Engineer: The target is a DGQHR domain-containing protein from Pseudomonadota: MATEVIGTASRKKVVRTRKTTAYPALLMTQNKHRFYFTTIPVDDIFNYCFVARRDEDPGAGFQRALNESRADDIAAYLAVGTGSIPSNVVLSAQDNANFAYNRKTKSISFARETAAFLVLDGQHRLWGYQKCSVRHRVPVCSGQLIPDTALSFSSATAGASPSLN
The starting nanobody, numbered sequentially like the target, is: QVQLVESGGGLVQAGGSLRLSCAASGLTSSNNDRGWFRQAPGKEREFVAAILWDGSTGYADSVKGRFTISRDNSKNTQYLQMNSLKPEDTAVYYCAASDGYSGGGLLIFDYWGQGTQVTVSS

Modelled complex:
Amino acid sequence: MATEVIGTASRKKVVRTRKTTAYPALLMTQNKHRFYFTTIPVDDIFNYCFVARRDEDPGAGFQRALNESRADDIAAYLAVGTGSIPSNVVLSAQDNANFAYNRKTKSISFARETAAFLVLDGQHRLWGYQKCSVRHRVPVCSGQLIPDTALSFSSATAGASPSLN
Amino acid sequence: QVQLVESGGGLVQAGGSLRLSCAASGLTSSNNDRGWFRQAPGKEREFVAAILWDGSTGYADSVKGRFTISRDNSKNTQYLQMNSLKPEDTAVYYCAASDGYSGGGLLIFDYWGQGTQVTVSS
């Protein structure tokens, strides 16, 4: 949102920027991979995500090809106001995310940077929110630089549709 | 029908500079997002830089201050100026573009180039 005003101690230029946002998170470890489960207001996250479509690169991409009609259906479903989307959005934090876990507070934080997160699963849900005014706290599973093998497994589970079936 | 073609890659000494270009054809709108990605041997493709429809930019931390993304909408071309190159910048560089309808939030890169090799020798 709005950037804080530069501090009055201007002799030492103190810039109060939009600092890392912290979200309570549960850590899970599988085969040395760390995953963090949290909920995030969708407005706090979708501006910092990107989708890399993979329909011409099947070996590296497990993301379902984006379908605007499906995102429109999700936006319409959200606009009715009675449904829910409980499935995790799965994100891979990139180096500019400065993604961190604080063991003391049991929370994650990240920098609000362009393309901070690659979307591994949930791209239509995020796009659906972008297409409408409804805002929810969304469930998120995130990790730092999740490898391509995690992409494969995420695509296998991405067939779970939002409740619009 | 949409094609992105990278050029300007090559071999360069550490500390040197290169400018990559990516000419787009078949895009119907300049009101879109553009990006550069790279992939080093044995590594995952990683984000390098993006310039959004509103002119705002973002960079990977590893390239901030050294690389600059820009675009010339009259030529449907995007650029990556790479200065102070390091051996760790060695990779295939890919340009990407959105399909003109992704505004505001989620970046959706619909189109990808075939890549251009950048090799930085020490």

Analyst: All structures and binding effects here come from computation rather than measurement.

Engineer: What do L106G, L107G, I108G and F109K do to the binder's CDR3?

Analyst: Predicted binding is far weaker, with no reliable pose. The original residues cover the target's Cys49, Phe50, Val51, Leu66, Leu126 and Trp127. Three glycines and a lysine probably strip away that hydrophobic cover and loosen the backbone. The starting design remains the reference, the best so far.

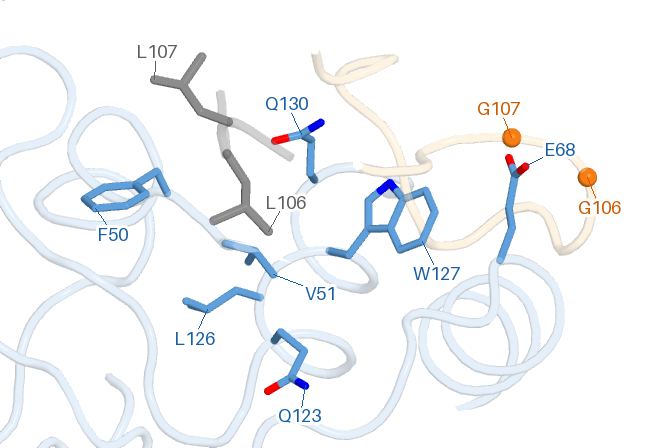
L106G and L107G are overlaid on the earlier pose near target Phe50, Val51 and Trp127, with old side chains gray, new ones orange and target residues blue. Throughout, dashed lines are the polar contacts of just the one model drawn; the text goes by what most predictions agree on, which may be fewer bonds.

Engineer: And G103V with L107I, also in CDR3?

Analyst: Predicted affinity is much lower, and the placement is uncertain. Binder Gly103 has no stable contact, but Leu107 forms backbone hydrogen bonds with target Cys49 and Val51. Either mutation could distort the loop by adding a branch near its backbone.

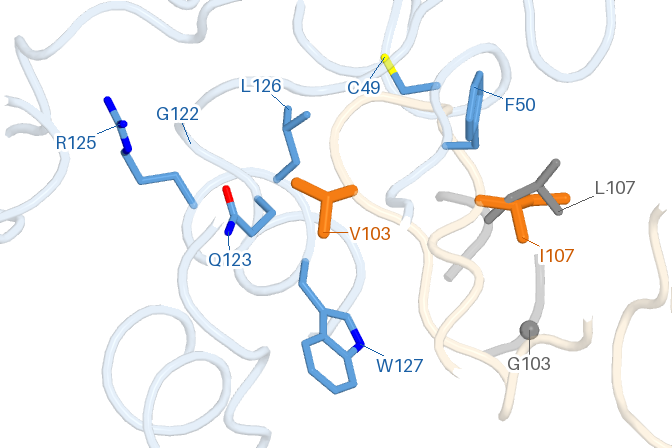
L107I and G103V are overlaid on the earlier pose near target Cys49, Phe50 and Leu126.

Engineer: What about T57I in CDR2?

Analyst: It is computed to be unfavorable. Both side chains only graze target Thr114, but the pose shifts and binder Phe109 loses its packing against target Phe50, so the cost may be indirect.

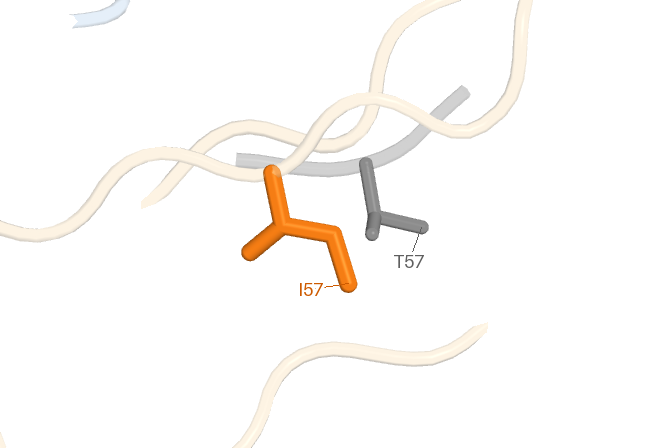
T57I is shown with no target residue close enough to draw.

Engineer: How does F109M fare?

Analyst: Predicted binding is far weaker, leaving no dependable pose. Binder Phe109 lies against target Phe50 and pairs its backbone with Val51. Methionine is hydrophobic too, which suggests that the ring's shape matters.

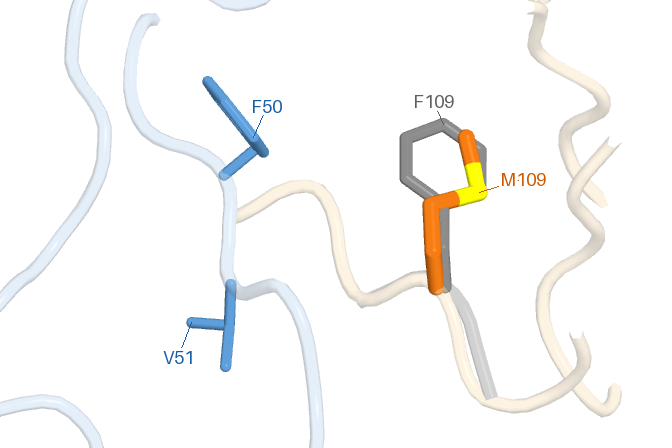
F109M is shown beside target Phe50 and Val51.

Engineer: What happens with L106V and D110A in CDR3?

Analyst: Predicted affinity is higher, making this the reference. Binder Val106 keeps the backbone hydrogen bonds to target Phe46 and Gln130, while trading packing on Val51 and Trp127 for Phe46 and Phe50. Ala110 gives up a salt bridge to target Arg53. In the shifted pose, however, binder Trp112 bonds to that arginine's backbone and Ile108 reaches target Val51. The loop may sit better, though neither mutation can be credited alone.

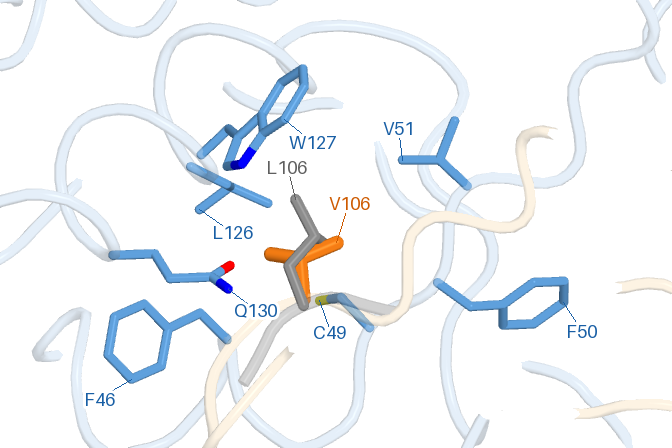
L106V is shown among target Phe46, Cys49, Phe50 and Leu126.

Engineer: Suppose CDR3 takes S102A, G104D, I108L and F109G.

Analyst: The set is computed to be strongly unfavorable, with no trustworthy pose. It removes the binder's Phe109 ring and reshapes Ile108, which fits against target Val51, Leu66 and Trp127. It also alters two residues beside target Gln130, so several causes are possible.

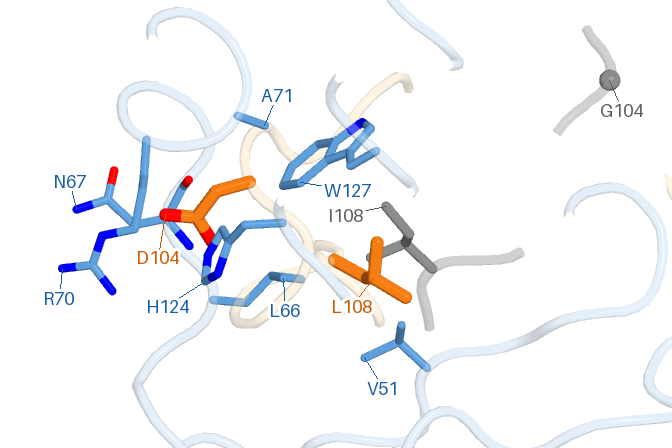
I108L and G104D are overlaid on the earlier pose near target Val51, Leu66 and Trp127.

Engineer: And G58A in CDR2, with G104K, G105L and F109L?

Analyst: Predicted binding is much weaker. Binder Ala58 gains packing on target Thr114, and Leu105 on Phe46 and Gln130. But the pose moves, and neither Leu109 nor Val106 packs against target Phe50. Val106 and Tyr59 also each lose a hydrogen bond. The additions apparently cannot offset those losses.

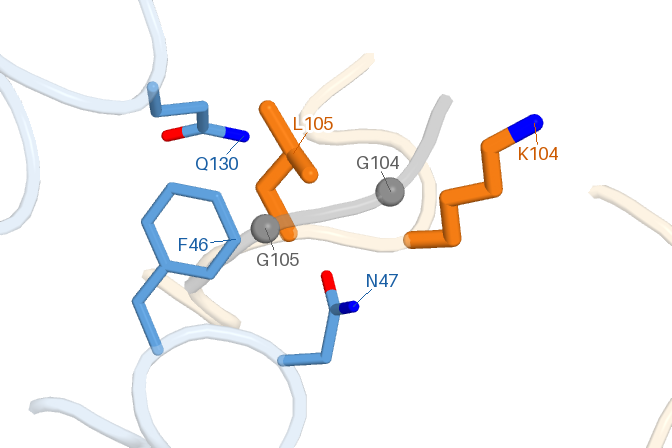
G105L and G104K are shown near target Phe46, Asn47 and Gln130.

Engineer: What of A50S and L52A in CDR2?

Analyst: Predicted affinity falls sharply. Both original residues merely brush target Thr114, and Ala52 no longer reaches it. The binder shifts, and its Glu44 and Trp112 lose hydrogen bonds to the backbone of target Asp148 and Arg53. The mutated positions may support the nanobody's own shape.

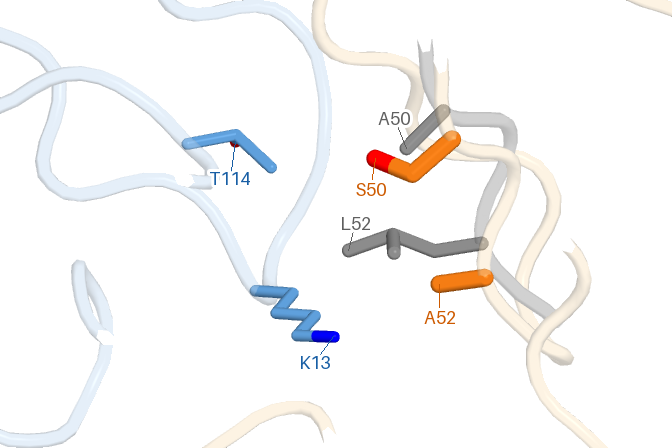
L52A and A50S are shown near target Lys13 and Thr114.

Engineer: What does G105I do alone?

Analyst: It is computed to be highly unfavorable. Binder Ile105 still bonds to target Asn47 and adds packing on Phe46 and Gln130. Yet the pose shifts, and neighboring Val106 loses its backbone bond to Phe46. The loop may need glycine's small size or flexibility here.

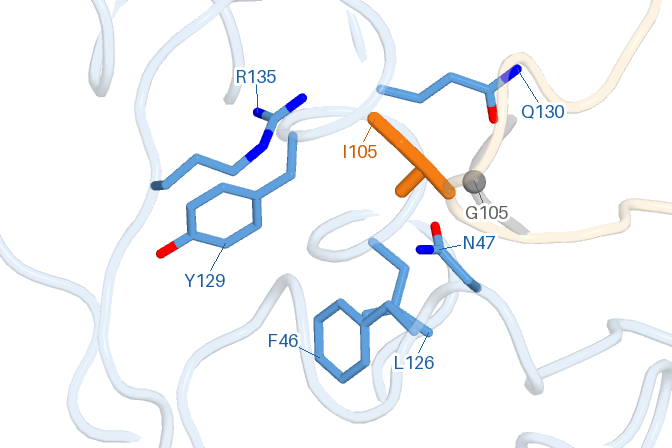
G105I is shown near target Phe46, Asn47 and Gln130.

Engineer: How about G104L with I108N?

Analyst: Predicted binding is far weaker, and no convincing pose emerges. Binder Asn108 would bring a polar amide to the greasy patch of target Val51, Leu66 and Trp127. Leu104 could also crowd a spot where glycine just skims target Asn47 and Gln130.

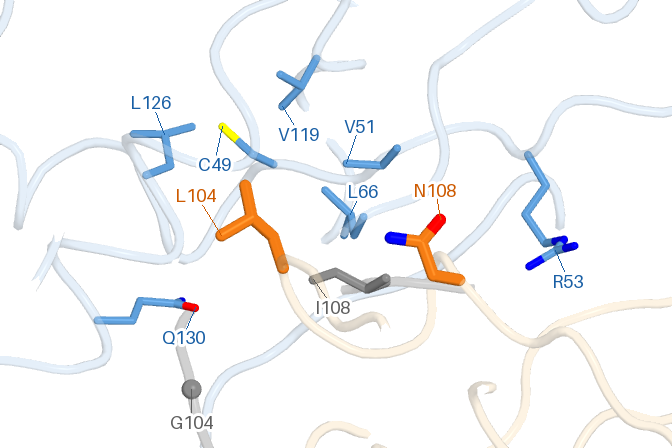
I108N and G104L are overlaid near target Val51, Leu66 and Gln130.

Engineer: And I108T with F109L?

Analyst: Predicted affinity drops steeply, again without a reliable pose. Threonine keeps isoleucine's branching but is smaller and more polar, while leucine lacks a ring to lay on target Phe50. Together they probably cover the hydrophobic surface too poorly.

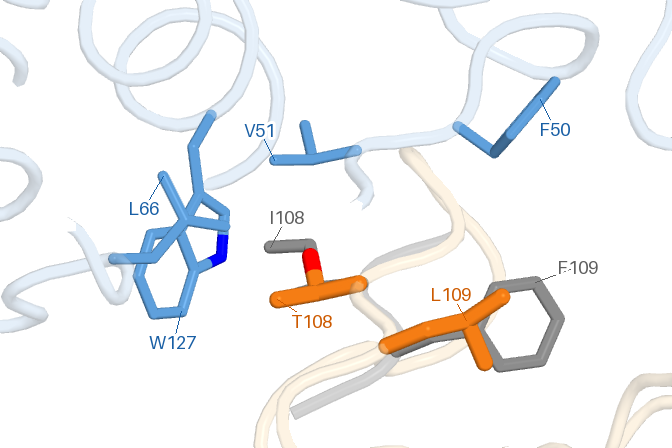
I108T and F109L are shown near target Phe50, Val51, Leu66 and Trp127.

Engineer: What does G105T give?

Analyst: Much weaker predicted binding. Binder Thr105 keeps the bond to target Asn47, packs against Phe46 and Gln130, and hydrogen-bonds to Gln130. Meanwhile binder Ser102 loses its bond to Gln130, and Val106 its packing on target Phe50. As with isoleucine, a side chain here seems to disturb its neighbors.

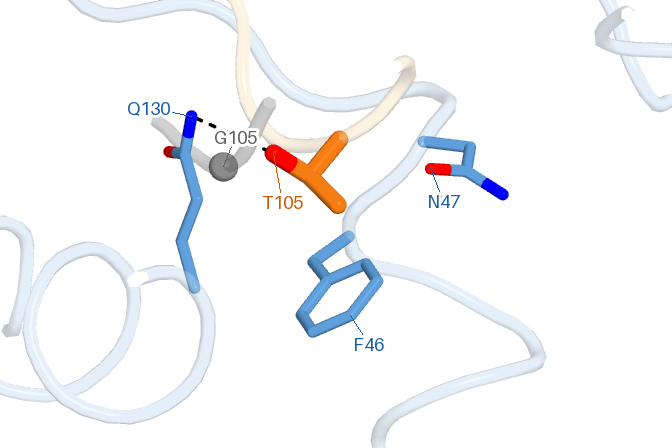
G105T is shown beside target Phe46, Asn47 and Gln130.

Engineer: What about S98T in CDR3?

Analyst: It is computed to be favorable and becomes the reference. Neither residue makes a lasting target contact, but binder Trp53 now packs against target Lys12. The extra methyl might adjust the loops, though the contacts do not establish that.

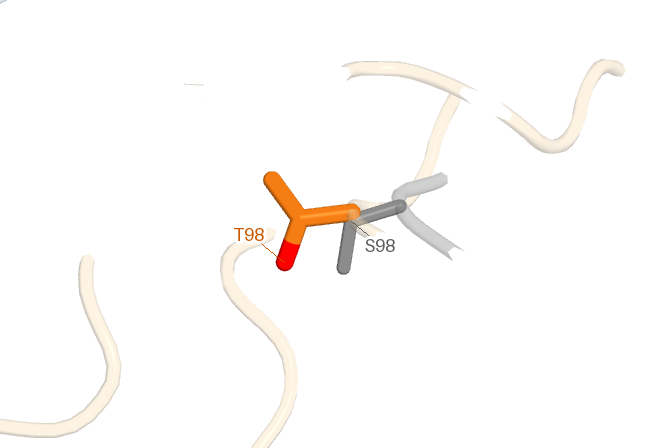
S98T is shown with no target residue within drawing range.

Engineer: And L52M, G104K, F109Y and A110S together?

Analyst: Predicted affinity is far lower. Binder Tyr109 preserves the contacts with target Phe50 and Val51, while Met52 and Lys104 remain marginal. Ser110 loses light contact with target Arg53 and Leu66, and binder Trp53 leaves target Lys12. These modest changes do not explain so large a drop.

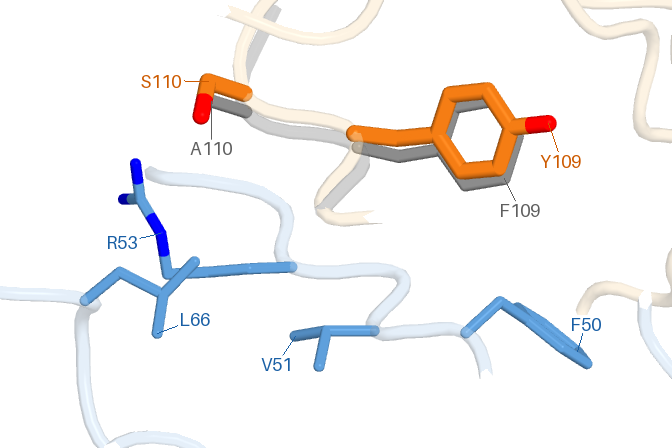
F109Y and A110S are shown near target Phe50, Val51, Arg53 and Leu66.

Engineer: What if T57I is paired with D99E in CDR3?

Analyst: Predicted binding is essentially unchanged, so the reference stays. Binder Ile57 still grazes target Thr114. Glu99 no longer sits near the like charge of target Glu68, but the pose shifts and binder Trp53 loses target Lys12. These effects may cancel.

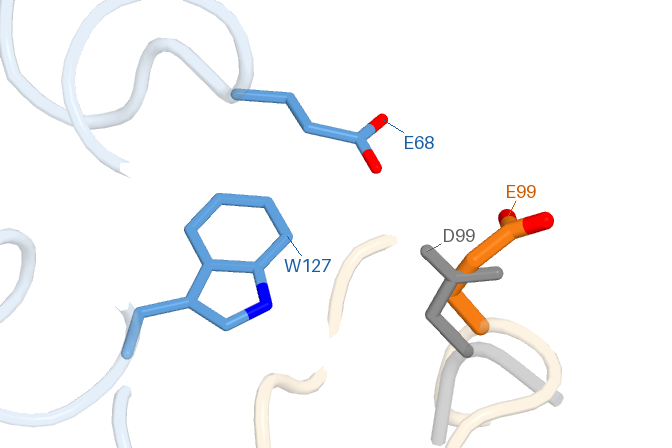
D99E is shown near target Glu68 and Trp127.

Engineer: And N32R in CDR1, with T57I, D99E and Y101S?

Analyst: Predicted binding is stronger, and this mutant becomes the reference. Binder Glu99 now packs on target Trp127, despite lying near Glu68 and despite the loss of the Trp53 contact. Ser101 brushes target Gln130 where tyrosine brushed Ala9 and Arg11, and Arg32 makes no stable contact. Since T57I with D99E was neutral, N32R, Y101S or both seem necessary, perhaps to position Glu99.

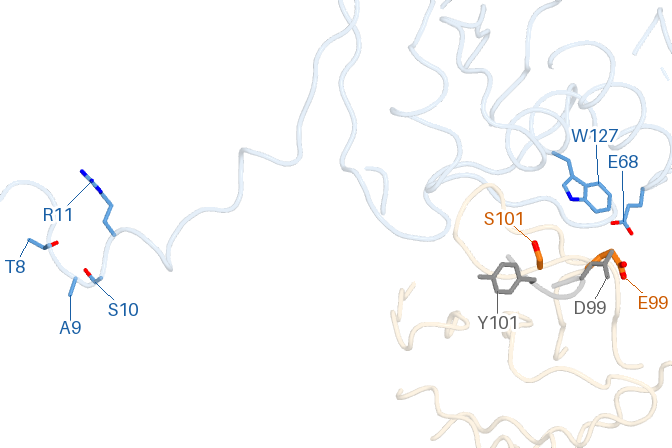
D99E and Y101S are shown near target Ala9, Arg11, Glu68 and Trp127.

Engineer: What does S29F do in CDR1?

Analyst: Predicted affinity is about the same, so it is not kept. Neither side chain engages the target, although binder Val106 gains packing on target Phe46.

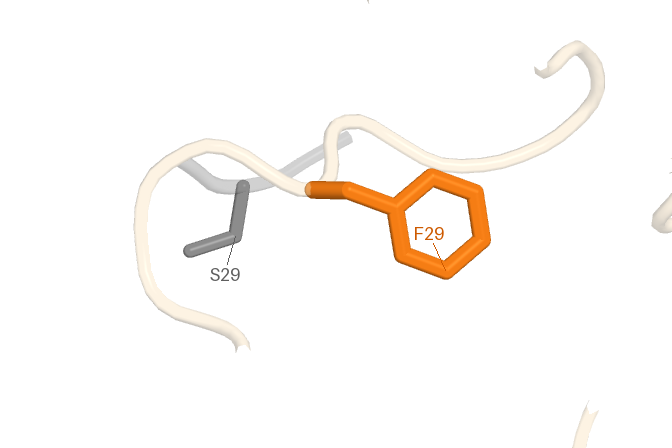
S29F is shown with the old binder overlaid on the new pose and no target residue close enough to draw.

Engineer: And Y59T, E99A, G105V and F109H?

Analyst: They are computed to be strongly unfavorable, with no credible pose. Binder Tyr59 only grazes target Asn96, but the other mutations remove the side chain packing on target Trp127, add bulk beside Asn47 and offer Phe50 a more polar ring. Any of these could contribute.

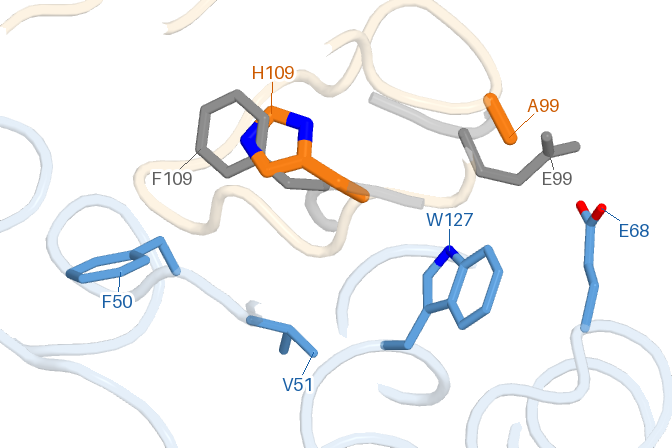
F109H and E99A are overlaid on the earlier pose near target Phe50, Val51, Glu68 and Trp127.

Engineer: Which design comes out best?

Analyst: The one carrying N32R, T57I, S98T, D99E, Y101S, L106V and D110A. Its modelled interface is confident, and its predicted binding is far stronger than at the start: QVQLVESGGGLVQAGGSLRLSCAASGLTSSNRDRGWFRQAPGKEREFVAAILWDGSIGYADSVKGRFTISRDNSKNTQYLQMNSLKPEDTAVYYCAATEGSSGGGVLIFAYWGQGTQVTVSS

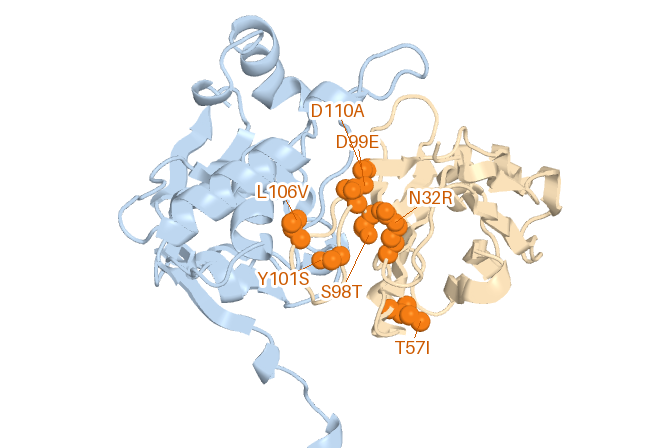
The final complex shows the target in pale blue, the binder in pale orange and the changed side chains as orange spheres.

Engineer: What does this target want from a binder?

Analyst: The predictions favor a hydrophobic CDR3 stretch whose backbone pairs with target Phe46, Cys49 and Val51. Binder Val106 packs on target Cys49, Phe50, Leu126 and Trp127, Leu107 on Phe50, and Ile108 on Val51, Leu66 and Trp127. Position 109 favors phenylalanine against target Phe50. Just before this stretch, the favored glycines at 104 and 105 bond to target Gln130 and Asn47, while binder Glu99 adds packing on Trp127.

The framework contributes too: binder Phe37 and Phe47 flank target Phe50, Trp112 covers Ala52, and Glu44 and Asp61 meet Pro147 and Asp95, respectively. The salt bridge from binder position 110 appears dispensable.

The predictions argue against adding a side chain at 105, even one that makes new contacts, and against replacing Phe109. Glycine or polar substitutions in the hydrophobic stretch also fare badly, though they appear only in combinations.